Student: The target is cell wall assembly regulator SMI1 from Aquabacterium: MTSSIWQTFRQETGLALRKAVDPKVLEQAQHALGHPLPPFLLDIYQQHDGQHPAGQPLFLDEYRWLSMQEALREWQVWQTTMAQPDMADMRHTHESCGAPDASVRMDWWNEHWWPLAVSGLGDLLCVDGQPAPGGHLHQIIAVSSAHEARECVADSLTSLFDNAAADLAGDMSDGPG

The starting minibinder is: EEYEVRDITRSEIRALKREILEEDPDAIVKVVYFRPEKGERGALVLVYEEDDGEPVIRRQYRFRIDDDAEERRR

Co-folded model of the target and the binder:
Amino acid sequence: MTSSIWQTFRQETGLALRKAVDPKVLEQAQHALGHPLPPFLLDIYQQHDGQHPAGQPLFLDEYRWLSMQEALREWQVWQTTMAQPDMADMRHTHESCGAPDASVRMDWWNEHWWPLAVSGLGDLLCVDGQPAPGGHLHQIIAVSSAHEARECVADSLTSLFDNAAADLAGDMSDGPG
Amino acid sequence: EEYEVRDITRSEIRALKREILEEDPDAIVKVVYFRPEKGERGALVLVYEEDDGEPVIRRQYRFRIDDDAEERRR
Repeated sequence: MTSSIWQTFRQETGLALRKAVDPKVLEQAQHALGHPLPPFLLDIYQQHDGQHPAGQPLFLDEYRWLSMQEALREWQVWQTTMAQPDMADMRHTHESCGAPDASVRMDWWNEHWWPLAVSGLGDLLCVDGQPAPGGHLHQIIAVSSAHEARECVADSLTSLFDNAAADLAGDMSDGPG
Repeated sequence: EEYEVRDITRSEIRALKREILEEDPDAIVKVVYFRPEKGERGALVLVYEEDDGEPVIRRQYRFRIDDDAEERRR
């Protein structure tokens, strides 16, 4: 991400961006994951630790950028969900899930998916740390809370943020009307 | 926390999730489909509450999916 993107976001006060991530929260998240977050993720959280819950959804008109603490909670919820006894045999649970997107692994949840953003209905955008062979490392995927479909929605975090910044800049168009 | 084992449609599960979120917008609801028996489908619905950085299951529902009932409604 470029510094001009951050200028665009900060000018839009309705986003309600948080300040930079608390180092203690960063340490907690990496401890829970068992590995460091990738440097490019650290870079964005060191600019802003997501949006306050009242902020206008930054991504795709629908997804609010989570703080690192909120992201860790979503990650832990999914880890707990997948640990339920009923899920022990069902990590890759259905034939219909495999139809739509060769770039994303046929998992309900994958511990290498980092919850970046959440919709008002609880669906996630995740940074994909373990794509299928047709995908890109750290592609952005949509993970539904209500069904098994998983799909790539952006090739990279940079693309996702660039699109969000472009959408905000386009709203300032001087065109008639 | 008490399971309810009954036949349900996917549309009814979505309605349940919406009801839970309307009652408690801070809840986190996860729906996962599984196979309790070969040729059968089930759904587990987990409702989490926020508790100082640790997710706690507040309620859970276990359903058998009735795909035939949903088709009959079409």

Tutor: Every structure and every effect on binding here is a computed prediction, not a measurement.

Student: The first step is L46F, on the binder's second strand, where leucine rests against target T81 and Q84. Would it be expected to raise or lower binding?

Tutor: It is predicted to raise it by a lot. Phenylalanine keeps both contacts and reaches target M87, so its ring probably fills space that leucine leaves empty. Binder L44 and Q60 also pick up target D86. This becomes the parent sequence, on which further swaps are made.

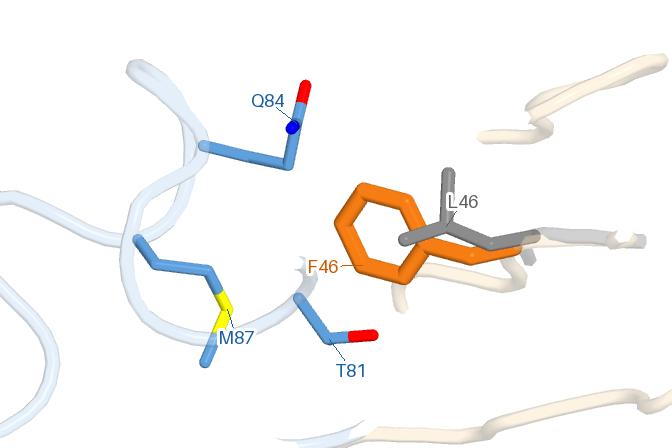
L46F beside target T81, Q84 and M87, with the old side chain gray, the new one orange and target residues blue. The close-ups each come from a single predicted structure, whose polar contacts are dashed; the text follows the consensus of the predictions, so the two can differ.

Student: On the first strand, Y33 touches target W108, A146, H147 and E148. Is Y33K predicted to bind better or worse than the parent sequence?

Tutor: Worse; predicted binding drops. Lysine still touches W108, hydrogen-bonds to the A146 backbone and forms a salt bridge with E148, but these apparently cannot replace a broad aromatic surface.

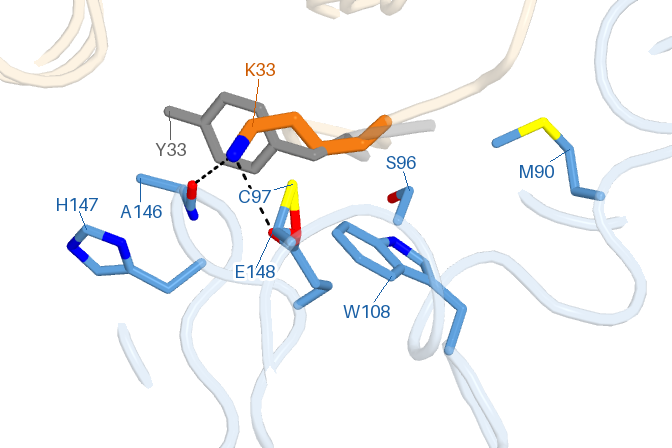
Y33K with target W108, A146, H147 and E148.

Student: Nearby, binder V31 sits against target S145. Should V31A count as a predicted gain-of-binding swap?

Tutor: No, it is predicted to lose binding. Alanine only grazes target W78 and seems too short to pack against S145.

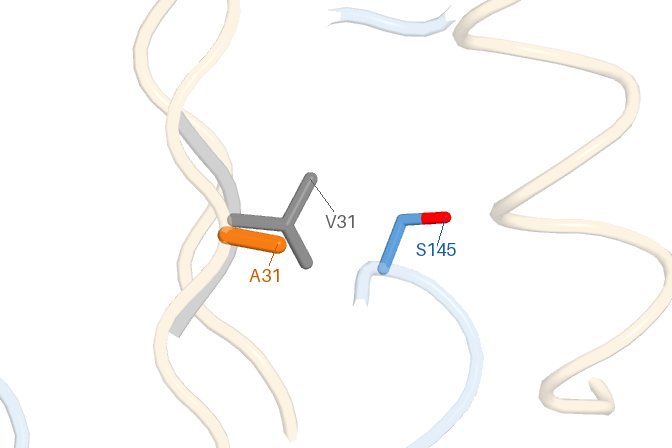
V31A beside target S145.

Student: Binder V32 nestles against target W78, M87 and W108. Would V32W be expected to raise or lower binding?

Tutor: Lower it sharply, by prediction. No reliable bound arrangement emerges, perhaps because tryptophan is too bulky for this hydrophobic spot.

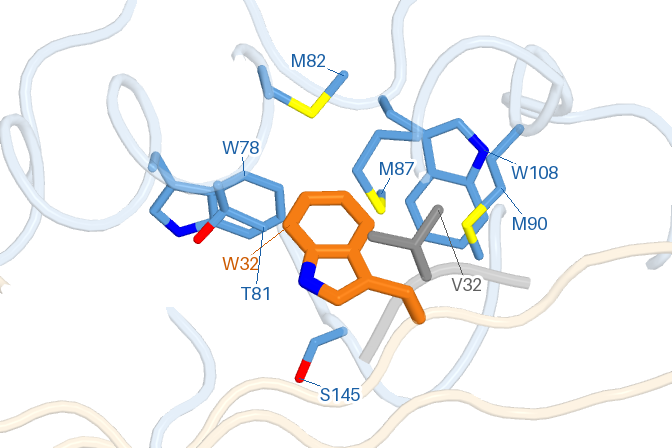
V32W among target W78, M87 and W108.

Student: Second-strand Y48 touches target V77 and T80, and hydrogen-bonds to T81 and the V77 backbone. Is Y48K better or worse?

Tutor: Far worse, by prediction, and the binder's placement becomes uncertain. A flexible, charged chain probably cannot reproduce the ring's packing and hydrogen bonding.

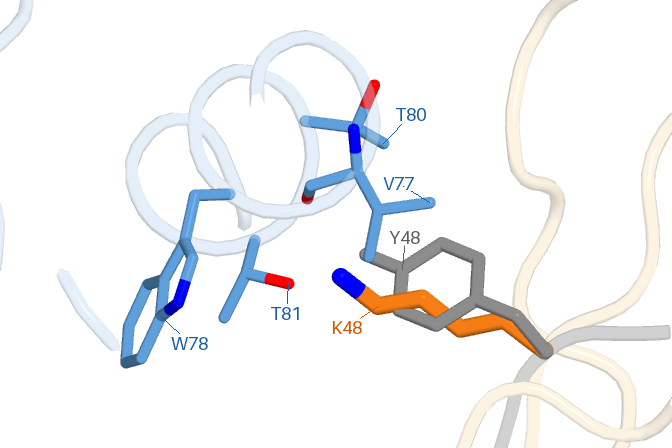
Y48K laid onto the earlier design's pose, with target V77, W78, T80 and T81.

Student: This step pairs E1D with I28K. Terminal E1 lies near the like-charged target D86, while loop residue I28 touches target R73, E74 and V77. Is the pair a gain?

Tutor: No, a large loss is predicted, with no trustworthy pose. Lysine might sacrifice hydrophobic contact and repel R73, but the two swaps cannot be judged separately.

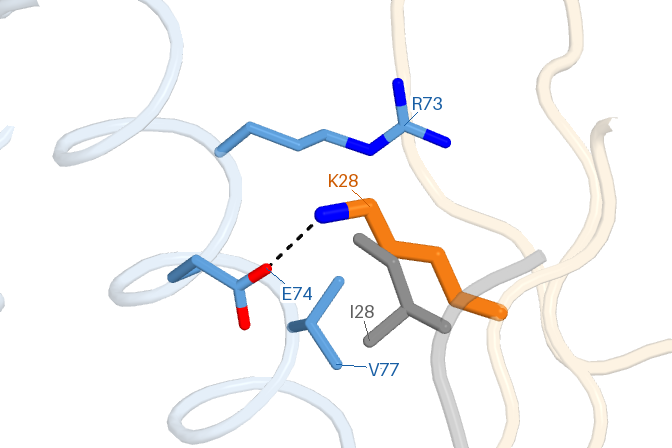
I28K with target R73, E74 and V77.

Student: On the third strand, I57 touches target Q84. Which way would I57L move predicted binding?

Tutor: Up, most likely, so it joins the parent sequence. Leucine still touches Q84. Binder Y33 gains a backbone hydrogen bond to target W108, while binder L44 loses target D86 and binder Y48 loses its bond to the target V77 backbone. These mixed changes don't clearly explain the gain.

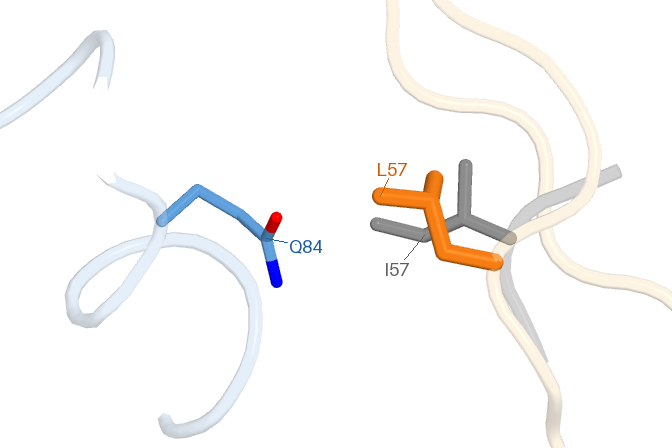
I57L beside target Q84.

Student: In the first helix, K17 forms a salt bridge with target D123 and hydrogen-bonds to target S145 and the L121 backbone. Third-strand P55 touches target V77. Would K17V with P55I be worth ordering?

Tutor: Probably not; predicted binding drops. I55 reaches target V77 and T80, but V17 has no lasting contact. The binder shifts, its L21 leaving target L121 and its I28 and K30 leaving target E74. Either swap could be responsible.

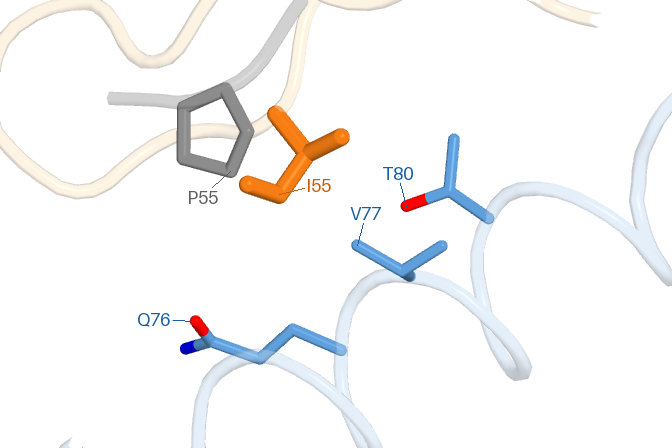
P55I with target Q76, V77 and T80, the old binder laid onto the new pose.

Student: Binder L57 now rests on target Q84. Is L57A expected to be a gain-of-binding swap?

Tutor: No, modelled binding weakens. Alanine hardly reaches Q84, suggesting that this position needs a longer side chain.

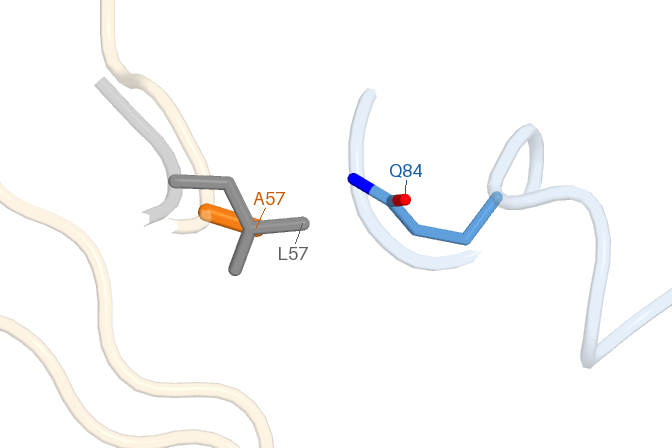
L57A beside target Q84.

Student: R10, in the binder's first helix, forms a salt bridge with target E148. Would R10Y be expected to raise or lower binding?

Tutor: It is expected to lower it. Tyrosine merely brushes target A146 and E148. Binder R41 also loses its bridge to E148, and binder Y33 its backbone bond to target W108. Positive charge seems to matter here.

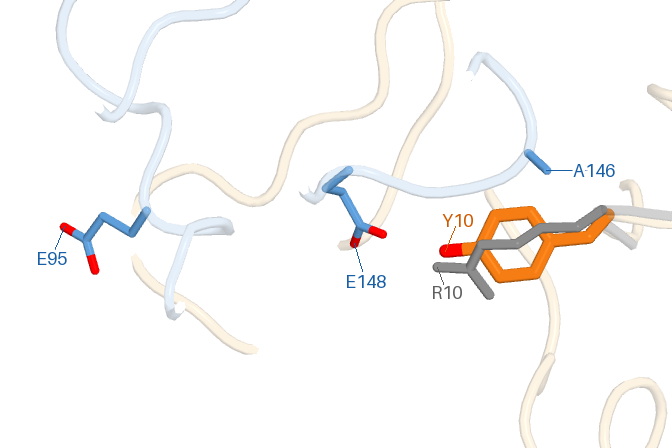
R10Y with target E95, A146 and E148.

Student: First-strand F34 leans on target M90. Is F34M predicted to bind better or worse?

Tutor: Worse, by prediction. Methionine still meets M90, but binder Y33 trades its backbone bond to target W108 for simple packing. The rigid ring may position this stretch better.

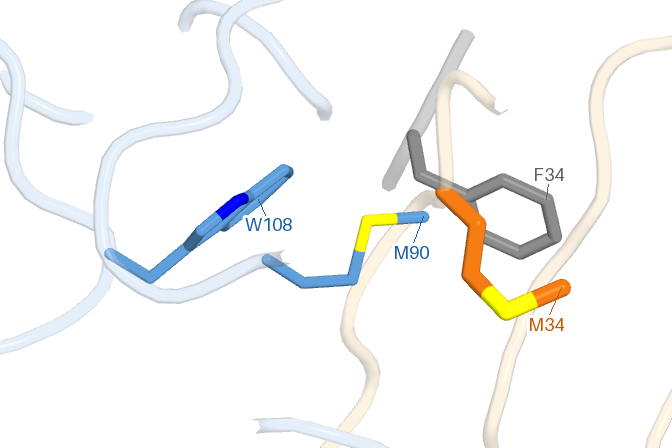
F34M with target M90 and W108.

Student: Binder loop residue R35 has no steady partner, while F46 touches target T81, Q84 and M87. Is R35F with F46V a gain?

Tutor: No, predicted binding falls steeply, and no dependable pose remains. Given the earlier benefit of L46F, losing that ring is the natural suspect, though R35F may contribute.

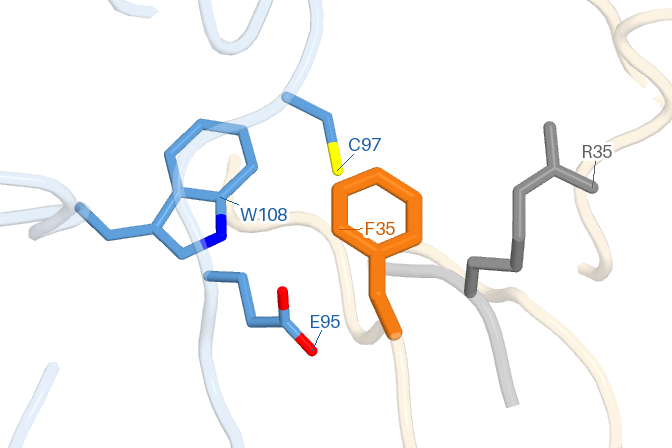
R35F with target E95, C97 and W108.

Student: Binder I28 lies against target R73, E74 and V77. Would I28L be expected to raise or lower binding?

Tutor: Neither; it would likely leave predicted binding about unchanged. Leucine keeps R73 and V77, which apparently suffices. The parent sequence keeps isoleucine.

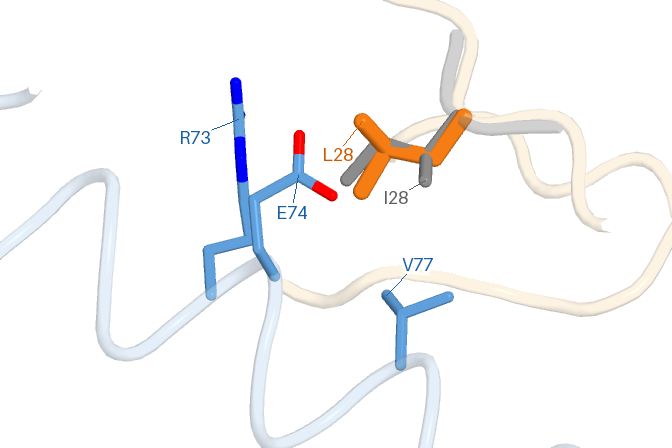
I28L with target R73, E74 and V77.

Student: Binder F34 touches target M90, and third-strand E54 has no regular contact. Is F34R with E54Y better or worse?

Tutor: Far worse in the prediction. R34 forms a salt bridge with target D89, and Y54 finds no partner. Binder Y33 loses hydrogen bonds to target W108 and S145, and binder R41 loses target E148. Those losses seem to outweigh the new bridge and added contacts with target D86, though neither swap is isolated.

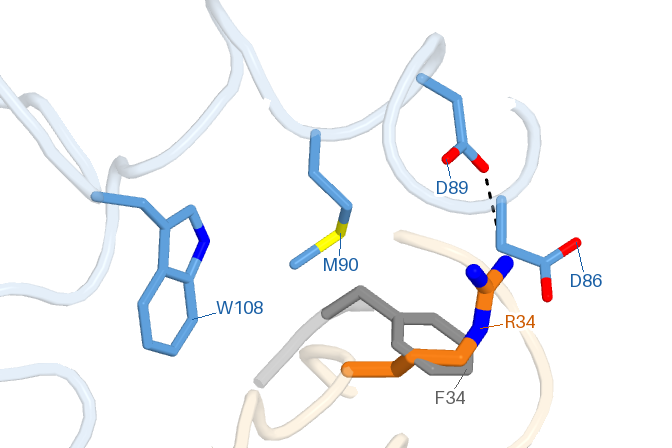
F34R with target D86, D89, M90 and W108.

Student: Binder K17 engages target L121, D123 and S145. Loop residue K30 forms a salt bridge with target E74 and touches target V77 and W78. Should K17I with K30P count as a gain?

Tutor: Yes, the pair is predicted to gain binding, and both enter the parent sequence. I17 rests on L121, while P30 fits against target V77, W78 and T81. Nonpolar packing, perhaps with a stiffer loop, may outweigh the lost salt bridges, but neither swap can take sole credit.

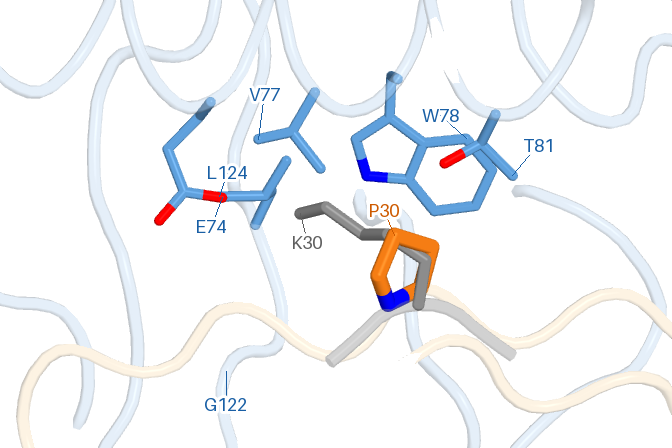
K30P with target E74, V77, W78 and T81.

Student: Binder I28 still touches target R73, E74 and V77. Is I28Y predicted to raise or lower binding?

Tutor: Neither, most likely, so it is not kept. Tyrosine holds the same partners, and binder G53 and P55 pick up R73 without evident benefit. The site seems to tolerate various large, uncharged side chains.

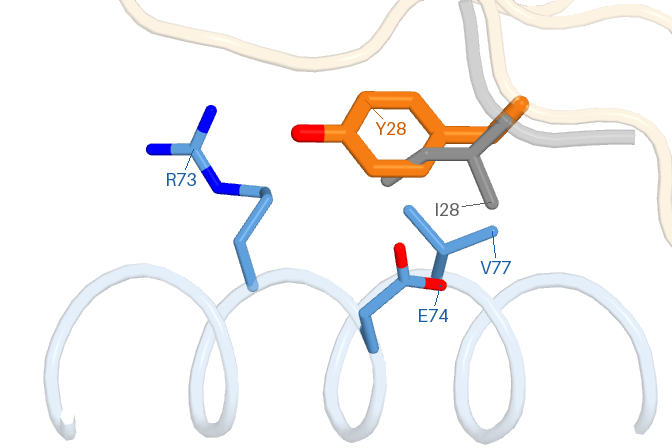
I28Y with target R73, E74 and V77.

Student: Binder Y48 covers target V77, T80 and T81, hydrogen-bonding to T81's side chain and backbone. Is Y48H expected to bind better or worse?

Tutor: Neither; predicted binding is about the same, and tyrosine stays. Histidine touches V77 and T80 and hydrogen-bonds to T81, so a smaller polar ring appears sufficient.

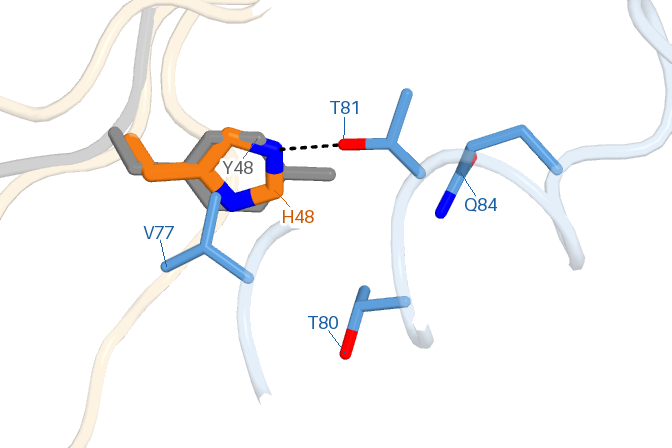
Y48H with target V77, T80, T81 and Q84.

Student: Which design comes out best overall?

Tutor: The one carrying K17I, K30P, L46F and I57L, which has a confidently modelled interface and is predicted to bind far better than the start: EEYEVRDITRSEIRALIREILEEDPDAIVPVVYFRPEKGERGALVFVYEEDDGEPVLRRQYRFRIDDDAEERRR

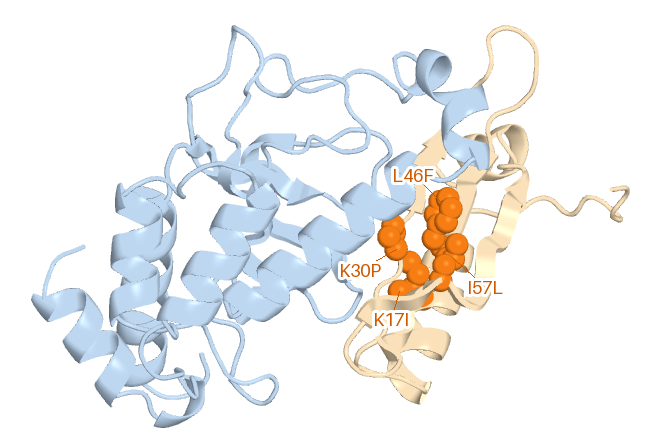
The final complex, with the target pale blue, the binder pale orange and side chains that differ from the start as orange spheres.

Student: So what does this target want from a binder?

Tutor: The predictions favor well-fitted nonpolar packing along the target's surface from V77 to M90. On the binder, that means phenylalanine at 46 and 34, valine at 32 and a hydrogen-bonding ring at 48. Leucine is preferred at 57, while 28 accepts isoleucine, leucine or tyrosine. Proline at 30 is favored together with isoleucine at 17, which meets target L121.

Around target W108 and S145 to E148, they favor binder V31, an aromatic Y33 and a positive R10 facing E148.

They disfavor bulk at binder position 32, alanine at 31 or 57, and flexible chains replacing the rings at 33, 34 or 48. A new salt bridge is no guarantee either: the variants that trade a ring for one are predicted to bind worse.